# Mutating a minibinder against an Actinoplanes dioxygenase domain protein

The target is an intradiol ring-cleavage dioxygenases domain-containing protein from Actinoplanes.

Target sequence: MGHEERAAAPVMNRRAVITLDFPGPVPAICQLRPAPAAAGDRFVVQRELAPAGSGVPMMVRIRVLDALDRPLPGAVLEISQRAPEPSAPDLCGAQMTDPHGYAEFKTVFPGWDADLPAGFDVTLYLAGARDTGRFHFPAQVTGQVATLPAYRRNPAPLPPPEQPAGIMHVVPRDRYDLAAGLLATISAVTDR

Starting binder sequence: MEINIDEILWSMWDLNLDDEKYNEVEYIINSAVEKGYDKISLEKIGDKVYIYKEKDGKKYTEVV

Predicted starting complex, target first:
């Protein structure tokens, strides 16, 4: 049983009582806002945004709701992010929401910038119009990720904006191993 | 409650499904959660995904 053997890498340890617990706003909600059309707009429909091993694995699950809190199916949701390595190209992809309003992405925790907290830029395409927003993470999540080798070339992270909502709910796959992956969830609300 | 969607989603992640299968499996899972199933599990055997569901002591299997 138990407490003797740890991961195969030179992990561990003792098992210091270090558990990942990421409190955040409940519920996790981002109000999207109308945006002007952008020239040269394009998106690529794909679920997998990043190659395996390029960062902390992150499953992103977003539910799109209308102003009456009803699921919004058949909308196109695009997210974009910095790669963990600052010199690498940005990562992006789009998914159509399912009958329950969900869109999911397989990616990695985003990189960040000196002026930009870690997050996803989000665009919802609906009926010829566009809404946008930005998702962020609890400061504790980014702080832990920033200690990992894949993110070593990022600057010291900024905390997320204190307002408004848009901070994702984050659950680690393994409470003792950040590199095992993170599940990030949020509801995106449109007034349309 | 009875179904931990997080564990099911990570099971899907591990199967590394192409987008079409992923969408179909996800729809089955989300629908089962909405319908109040007690248990859901997955496995991939060959090129097929077996989705095992249980509600009120009755067991169901869907194959994708």
């Amino acid at each position: 049983m138990g407490h003797e053997e740890r991961a195969a890498a030179p992990v561990m340890n003792r098992r210091a009582v270090i558990t990942l617990d990421f409190p955040g706003p409940v519920p996790a909600i981002c109000q999207l806002r109308p945006a002007p059309a952008a020239a040269g707009d394009r998106f690529v429909v794909q679920r997998e945004l990043a190659p395996a091993g390029s960062g902390v694995p992150m499953m992103v699950r977003i539910r799109v709701l209308d102003a009456l809190d009803r699921p919004l199916p058949g909308a196109v949701l695009e997210i974009s992010q910095r790669a963990p390595e600052p010199s690498a190209p940005d990562l992006c992809g789009a998914q159509m929401t399912d009958p329950h309003g969900y869109a999911e992405f397989k990616t990695v925790f985003p990189g960040w910038d000196a002026d930009l907290p870690a997050g996803f830029d989000v665009t919802l395409y609906l009926a010829g119009a566009r809404d946008t927003g930005r998702f962020h993470f609890p400061a504790q999540v980014t702080g832990q990720v920033a200690t990992l080798p894949a993110y070593r070339r990022n600057p010291a992270p900024l905390p997320p904006p204190e307002q408004p909502a848009g901070i994702m709910h984050v659950v680690p796959r393994d409470r003792y191993d950040l590199a095992a992956g993170l599940l990030a969830t949020i509801s995106a609300v449109t007034d349309r | 409650m009875e179904i931990n969607i997080d564990e099911i989603l990570w099971s899907m992640w591990d199967l590394n499904l192409d987008d079409e299968k992923y969408n179909e499996v996800e729809y089955i899972i989300n629908s089962a959660v909405e319908k109040g199933y007690d248990k859901i599990s997955l496995e991939k055997i060959g090129d097929k995904v077996y989705i095992y569901k249980e509600k009120d002591g009755k067991k169901y299997t869907e194959v994708v």

Every structure and binding outcome here is a computational prediction, and none comes from an assay.

## E to K at position 34

The binder's E34, in its second helix, rests against H100 in a target loop. What happens when its charge is reversed?

Computed binding goes down, and the starting design remains the running best. K34 hardly reaches H100, and the binder's N30 loses contact with the target's R61 and Y102. Lysine may be poorly suited to this arginine-bearing surface.

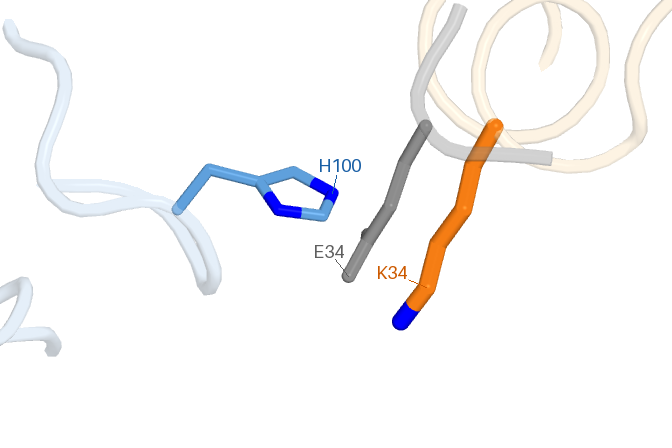
E to K at position 34 beside the target's H100, with the old side chain gray, the new one orange and target residues blue. Each close-up shows one of several predicted models, with close polar atoms joined by dashes; the text goes by what most predictions agree on, which may be fewer bonds.

## W to D at position 13

In the binder's first helix, W13 lies across the target's strand residues P57, M58, M59 and K106. Can aspartate serve next to that lysine?

Predicted affinity is far lower, and the mutant cannot be placed on the target with confidence. A short, charged group probably cannot replace a broad ring over proline and methionine.

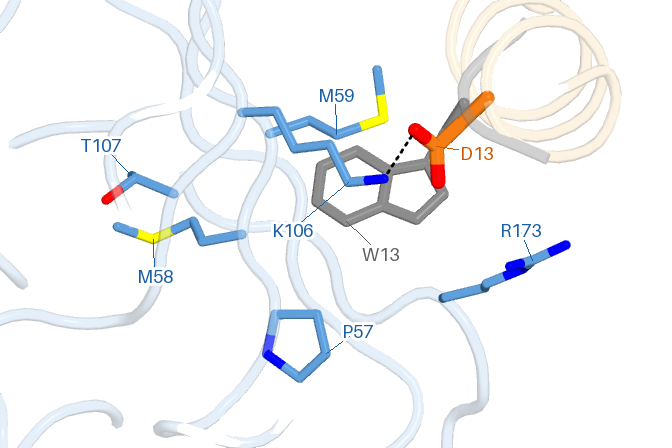
W to D at position 13, with the target's P57, M58, M59 and K106.

## S to T at position 31

The binder's S31, in the second helix, only grazes the target's H100. Does an extra methyl group matter?

The modelled interface improves, and this mutant becomes the running best. T31 hydrogen bonds to H100. Threonine's branched side chain has less freedom than serine's, which may hold the hydroxyl toward the histidine.

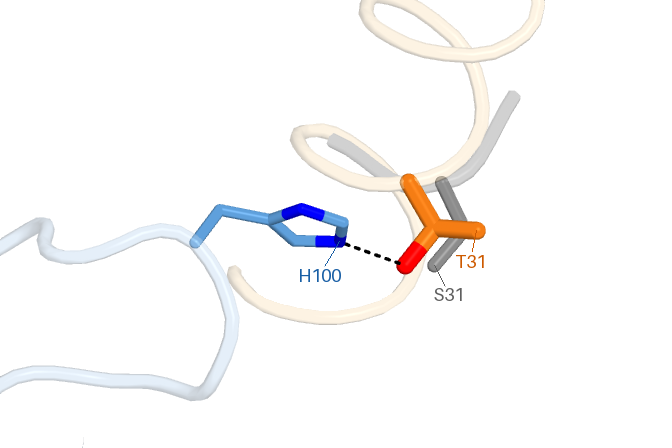
S to T at position 31, with the target's H100.

## W to F at position 10

The binder's W10, in the first helix, touches the target's M59, R173, G181, L182 and L183. Will a smaller aromatic ring do?

Computed binding goes down sharply. F10 keeps R173 and both leucines but loses M59 and G181, and the binder's W13 loses a backbone hydrogen bond to the target's K106. Spanning this patch appears to take both of tryptophan's rings.

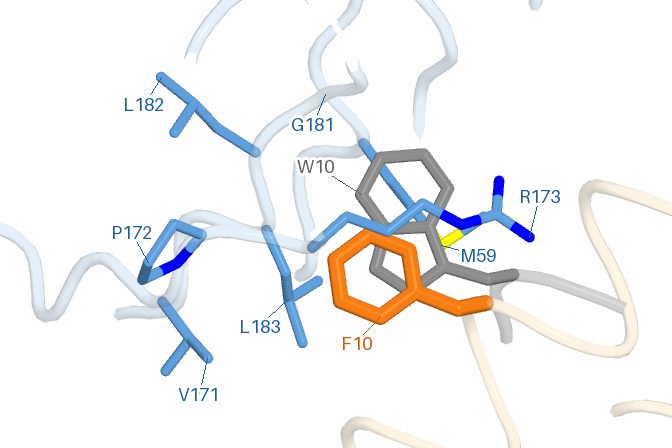
W to F at position 10, with target residues including M59, R173, G181, L182 and L183.

## Y to K at position 22

From the second helix, the binder's Y22 leans on the target's R47 and E104 and hydrogen bonds to the glutamate. How does a positive charge fare here?

The mutation is predicted to weaken binding greatly, and the binder docks differently. K22 forms a salt bridge with E104 but also sits near the target's positive R61. The ion pair apparently cannot offset that repulsion and the missing ring.

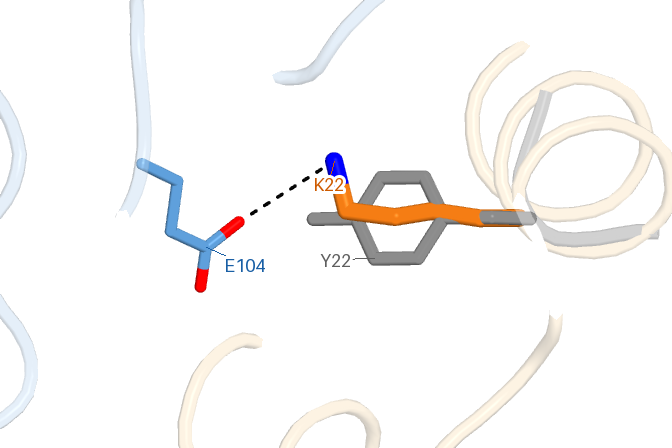
Y to K at position 22 with the target's E104, the old binder laid onto the new pose.

## W to Y at positions 10 and 13, Y to N at position 22

The binder's two tryptophans cover the target surface around M59, while its Y22 meets R47 and E104. What follows if all three shrink but can still donate hydrogen bonds?

The combination is computed to be highly unfavorable, with no reliable docking arrangement. Lost aromatic surface is a likely cause, though the three mutations cannot be judged separately.

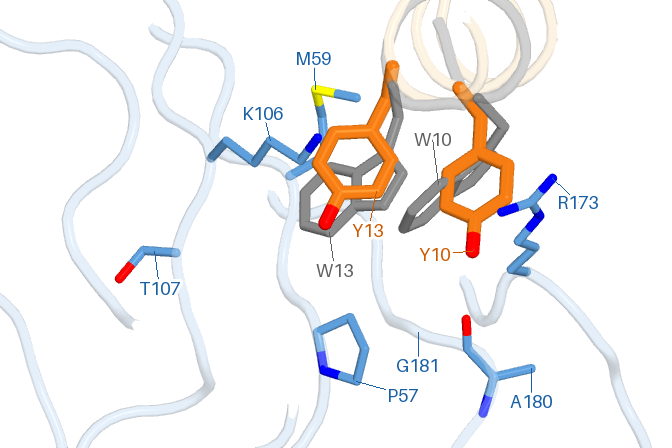
W to Y at positions 10 and 13, laid onto the earlier design's pose, with target residues including P57, M59, K106 and R173.

## D to S at position 6, D to N at position 14, D to E at position 18

In the binder's first helix, D6 touches the target's L183 and D14 forms a salt bridge with R173. D18, in the following loop, has no lasting contact. How much do these aspartates matter?

Predicted affinity is lower. S6 only brushes the target's M59 and L183, N14 its R173, and E18 its R47. The binder's W10 trades L183 for P57. Losing the salt bridge may contribute, but no mutant tests that alone.

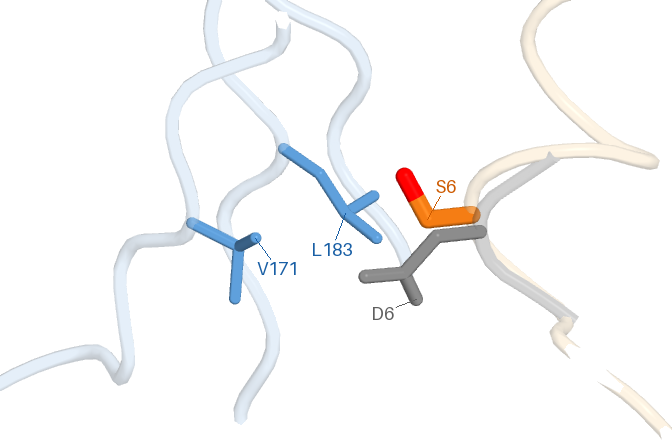
D to S at position 6, with the target's V171 and L183.

## I to W at position 5, E to F at position 26, N to T at position 30

The binder's I5, in the first helix, touches the target's R61. In the second, E26 sits near the like charges of D98 and E104, while N30 hydrogen bonds to R61 and D98 and contacts H100 and Y102. Does a less polar set suit this surface?

The modelled interface deteriorates badly. W5 finds no stable contact, F26 merely skims the target, and T30 keeps only H100. The missing asparagine hydrogen bonds and the bulk at position 26 are both plausible causes.

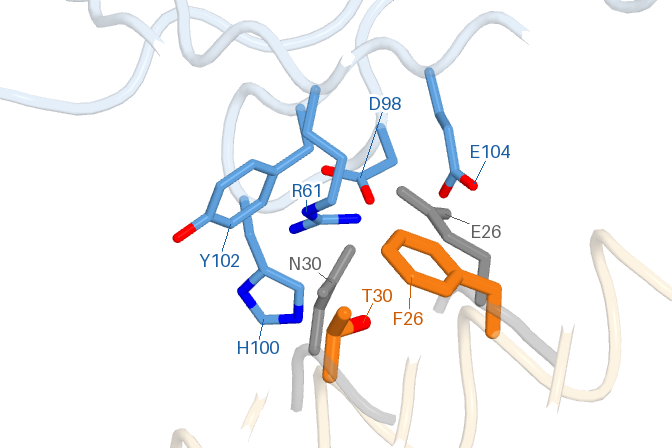
N to T at position 30 and E to F at position 26, with the target's R61, D98, H100, Y102 and E104.

## Y to K at position 27

The binder's Y27, in the second helix, lies against P99 and H100 in a target loop. Can lysine's long chain take over?

Computed binding falls steeply. K27 retains P99 but loses H100, and the backbone hydrogen bond from the binder's W13 to the target's K106 disappears. A flat ring probably covers proline and histidine together better than a flexible chain does.

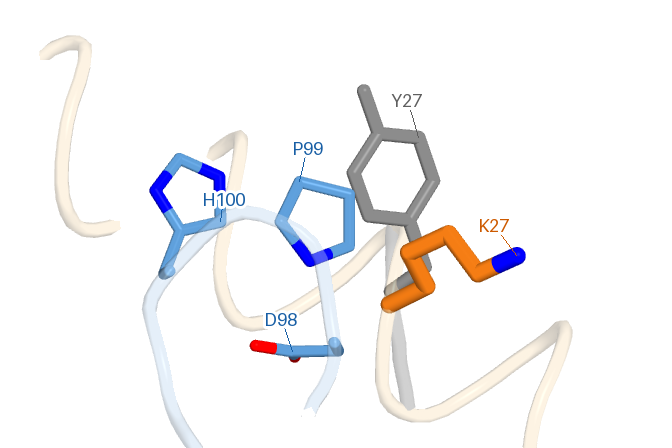
Y to K at position 27, with the target's D98, P99 and H100.

## E to S at position 34

In the running best, the binder's E34 touches the target's H100 and forms a salt bridge with R63. What does a short, neutral side chain do?

It is predicted to weaken binding. S34 has no salt bridge and scarcely meets H100, and the binder's N23 loses a hydrogen bond to the target's R47. Serine may simply lack the reach.

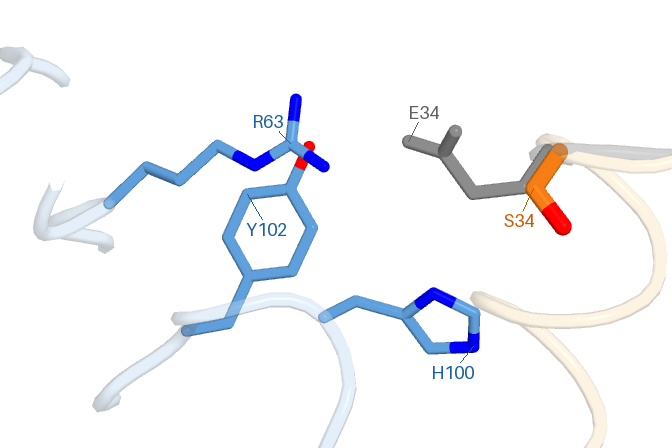
E to S at position 34, with the target's R63, H100 and Y102.

## Y to W at position 22

The binder's Y22 offers a ring to the target's R47 and a hydrogen bond to E104. What if the ring grows?

Predicted affinity is higher, making this mutant the running best. W22 preserves those interactions and extends to the target's M59 and K106, although the binder's N16 gives up its hydrogen bond to K106. Tryptophan likely suits the site because it covers more surface while its ring NH still serves as a donor.

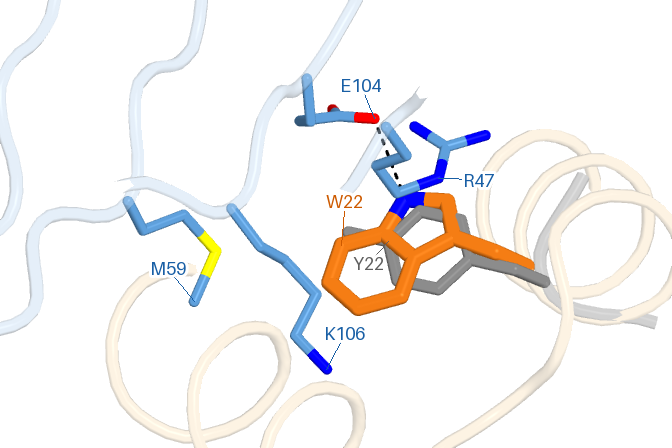
Y to W at position 22, with the target's R47, M59, E104 and K106.

## W to T at position 13

The binder's W13 covers the target's P57, M58, M59 and K106, and W22 now shares the last two. Is a small, uncharged residue enough?

The mutation is computed to be strongly unfavorable. T13 makes only glancing contact with M59 and K106, and the binder's L9 and W10 lose some of their own contacts. Since aspartate also fares badly, the common cause seems to be the missing ring, whatever the charge.

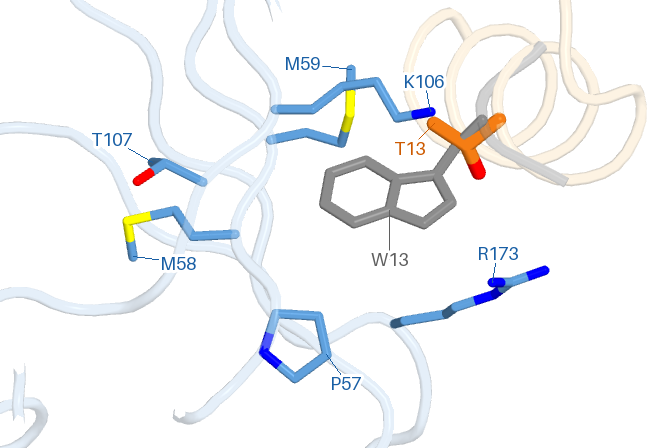
W to T at position 13, with the target's P57, M58, M59 and K106.

## L to M at position 15, D to N at position 19, E to A at position 26

The binder's L15, in the first helix, makes no consistent contact. In the second, D19 forms a salt bridge with the target's R47, and E26 lies near the acidic D98 and E104. What comes of removing both charges while exchanging the leucine?

Computed binding goes up, and all three mutations enter the running best. N19 hydrogen bonds to the target's R47 and Q95, A26 hardly touches the acids, and M15 stays uninvolved. Relief of repulsion and the amide's hydrogen bonds could each help, but neither is isolated.

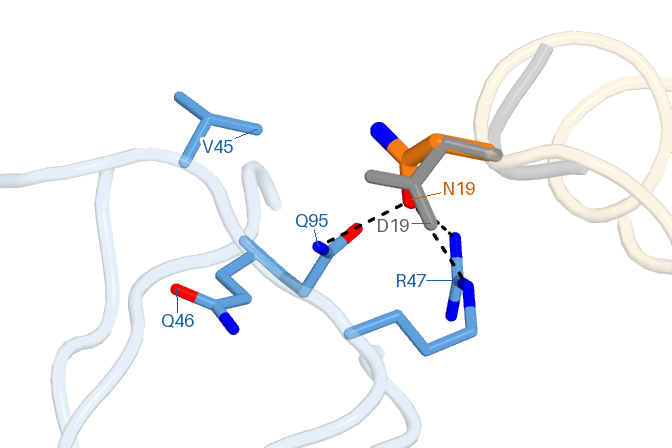
D to N at position 19, with the target's V45, Q46, R47 and Q95.

## E to Q at position 34

The binder's E34 still rests on the target's H100. What happens if it keeps its length and loses its charge?

Predicted affinity is essentially unchanged, and the running best keeps E34. Q34 lies against H100 and hydrogen bonds to it. Taken with lysine and serine, this suggests that staying against the histidine matters more than a negative charge.

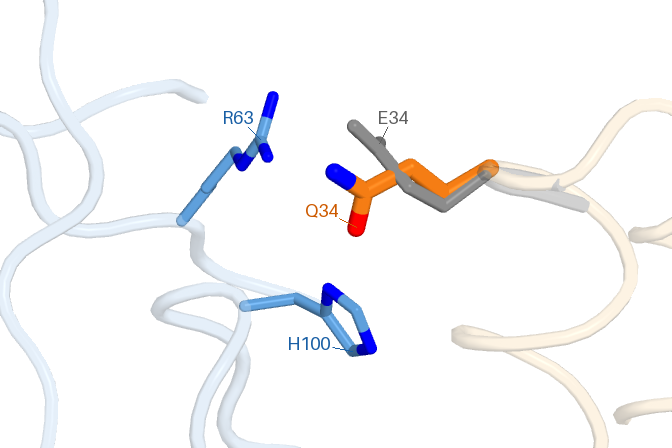
E to Q at position 34, with the target's R63 and H100.

## I to Q at position 5, N to D at position 23, Y to F at position 27

Here the binder's I5 grazes the target's R61, its N23 hydrogen bonds to R47, and its Y27 covers P99 and H100. How do these three mutations play out together?

The modelled interface deteriorates markedly. Q5 and F27 keep their predecessors' contacts, while D23 loses R47 and only brushes the target's Q95. That makes position 23 a suspect, though the contacts do not fully explain so large a drop.

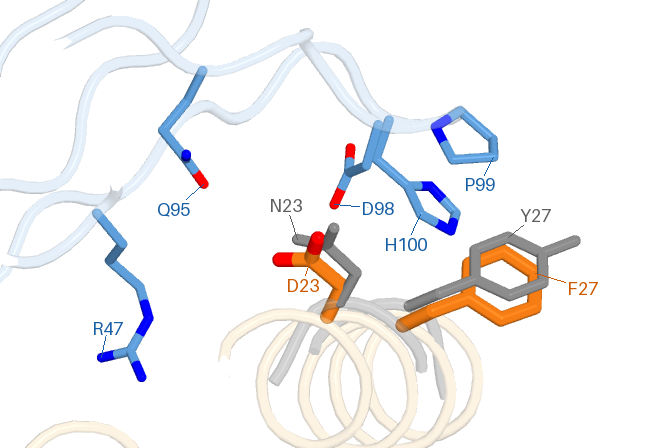
Y to F at position 27 and N to D at position 23, with the target's R47, Q95, D98, P99 and H100.

## W to E at position 10

The binder's W10 touches the target's positive R173 as well as M59, G181, L182 and L183. Can an acid take advantage of the arginine?

The mutation is predicted to weaken binding severely. E10 retains only R173, with no salt bridge. As with phenylalanine, incomplete coverage of a largely nonpolar patch is the likely reason.

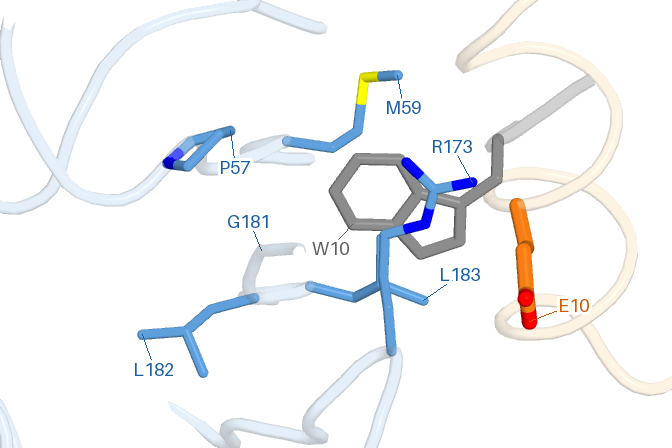
W to E at position 10, with target residues including M59, R173, G181, L182 and L183.

## A to Y at position 26

The binder's A26 makes only faint contact with the target's D98 and E104. What does a large ring with a hydroxyl do here?

Computed binding goes down by a wide margin. Yet Y26 hydrogen bonds to the target's R61 and E104 and presses against both, as well as Y102, so the contacts alone do not explain the result. A ring may crowd this polar spot, which would also fit the earlier mutant containing F26.

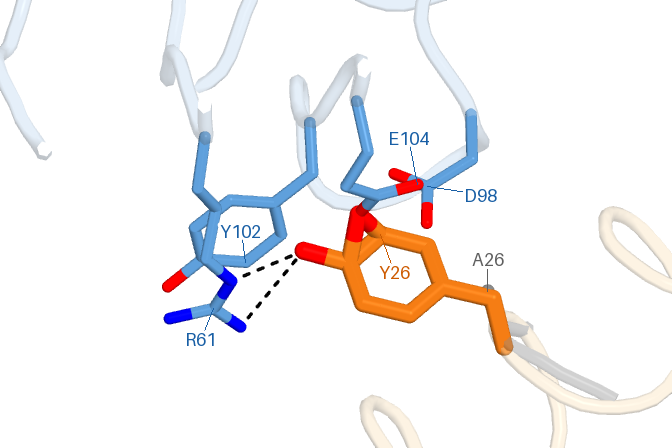
A to Y at position 26, with the target's R61, D98, Y102 and E104.

## The overall best design

The best design carries L to M at position 15, D to N at position 19, Y to W at position 22, E to A at position 26 and S to T at position 31. Its predicted affinity is far higher than the starting design's, and its interface is modelled with confidence.

Final binder sequence: MEINIDEILWSMWDMNLDNEKWNEVAYIINTAVEKGYDKISLEKIGDKVYIYKEKDGKKYTEVV

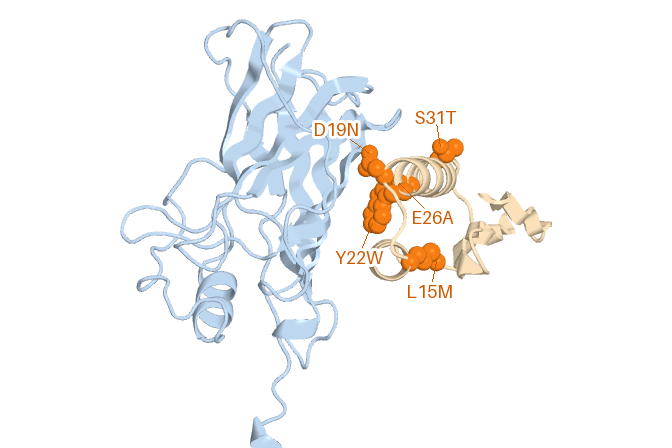
The whole final complex, with the target pale blue, the binder pale orange and side chains that differ from the start as orange spheres.

## What does this target want from a binder?

The predictions favor three tryptophans around the target's M59. The binder's W10 reaches toward R173, L182 and L183, W13 covers P57 and K106, and W22 spans R47 to K106 while hydrogen bonding to E104.

At the target's H100 loop, they favor a ring at binder position 27, threonine at 31, and glutamate or glutamine at 34. Support for other positions comes only from combined mutations: asparagines at 19, 23 and 30 for hydrogen bonding, alanine at 26, and aspartates at 6 and 14, the latter pairing with the target's R173.

They argue against shrinking the tryptophans, placing lysine at 22, 27 or 34, and putting a bulky ring at 26. On this target, a new salt bridge or a few extra contacts need not raise predicted affinity.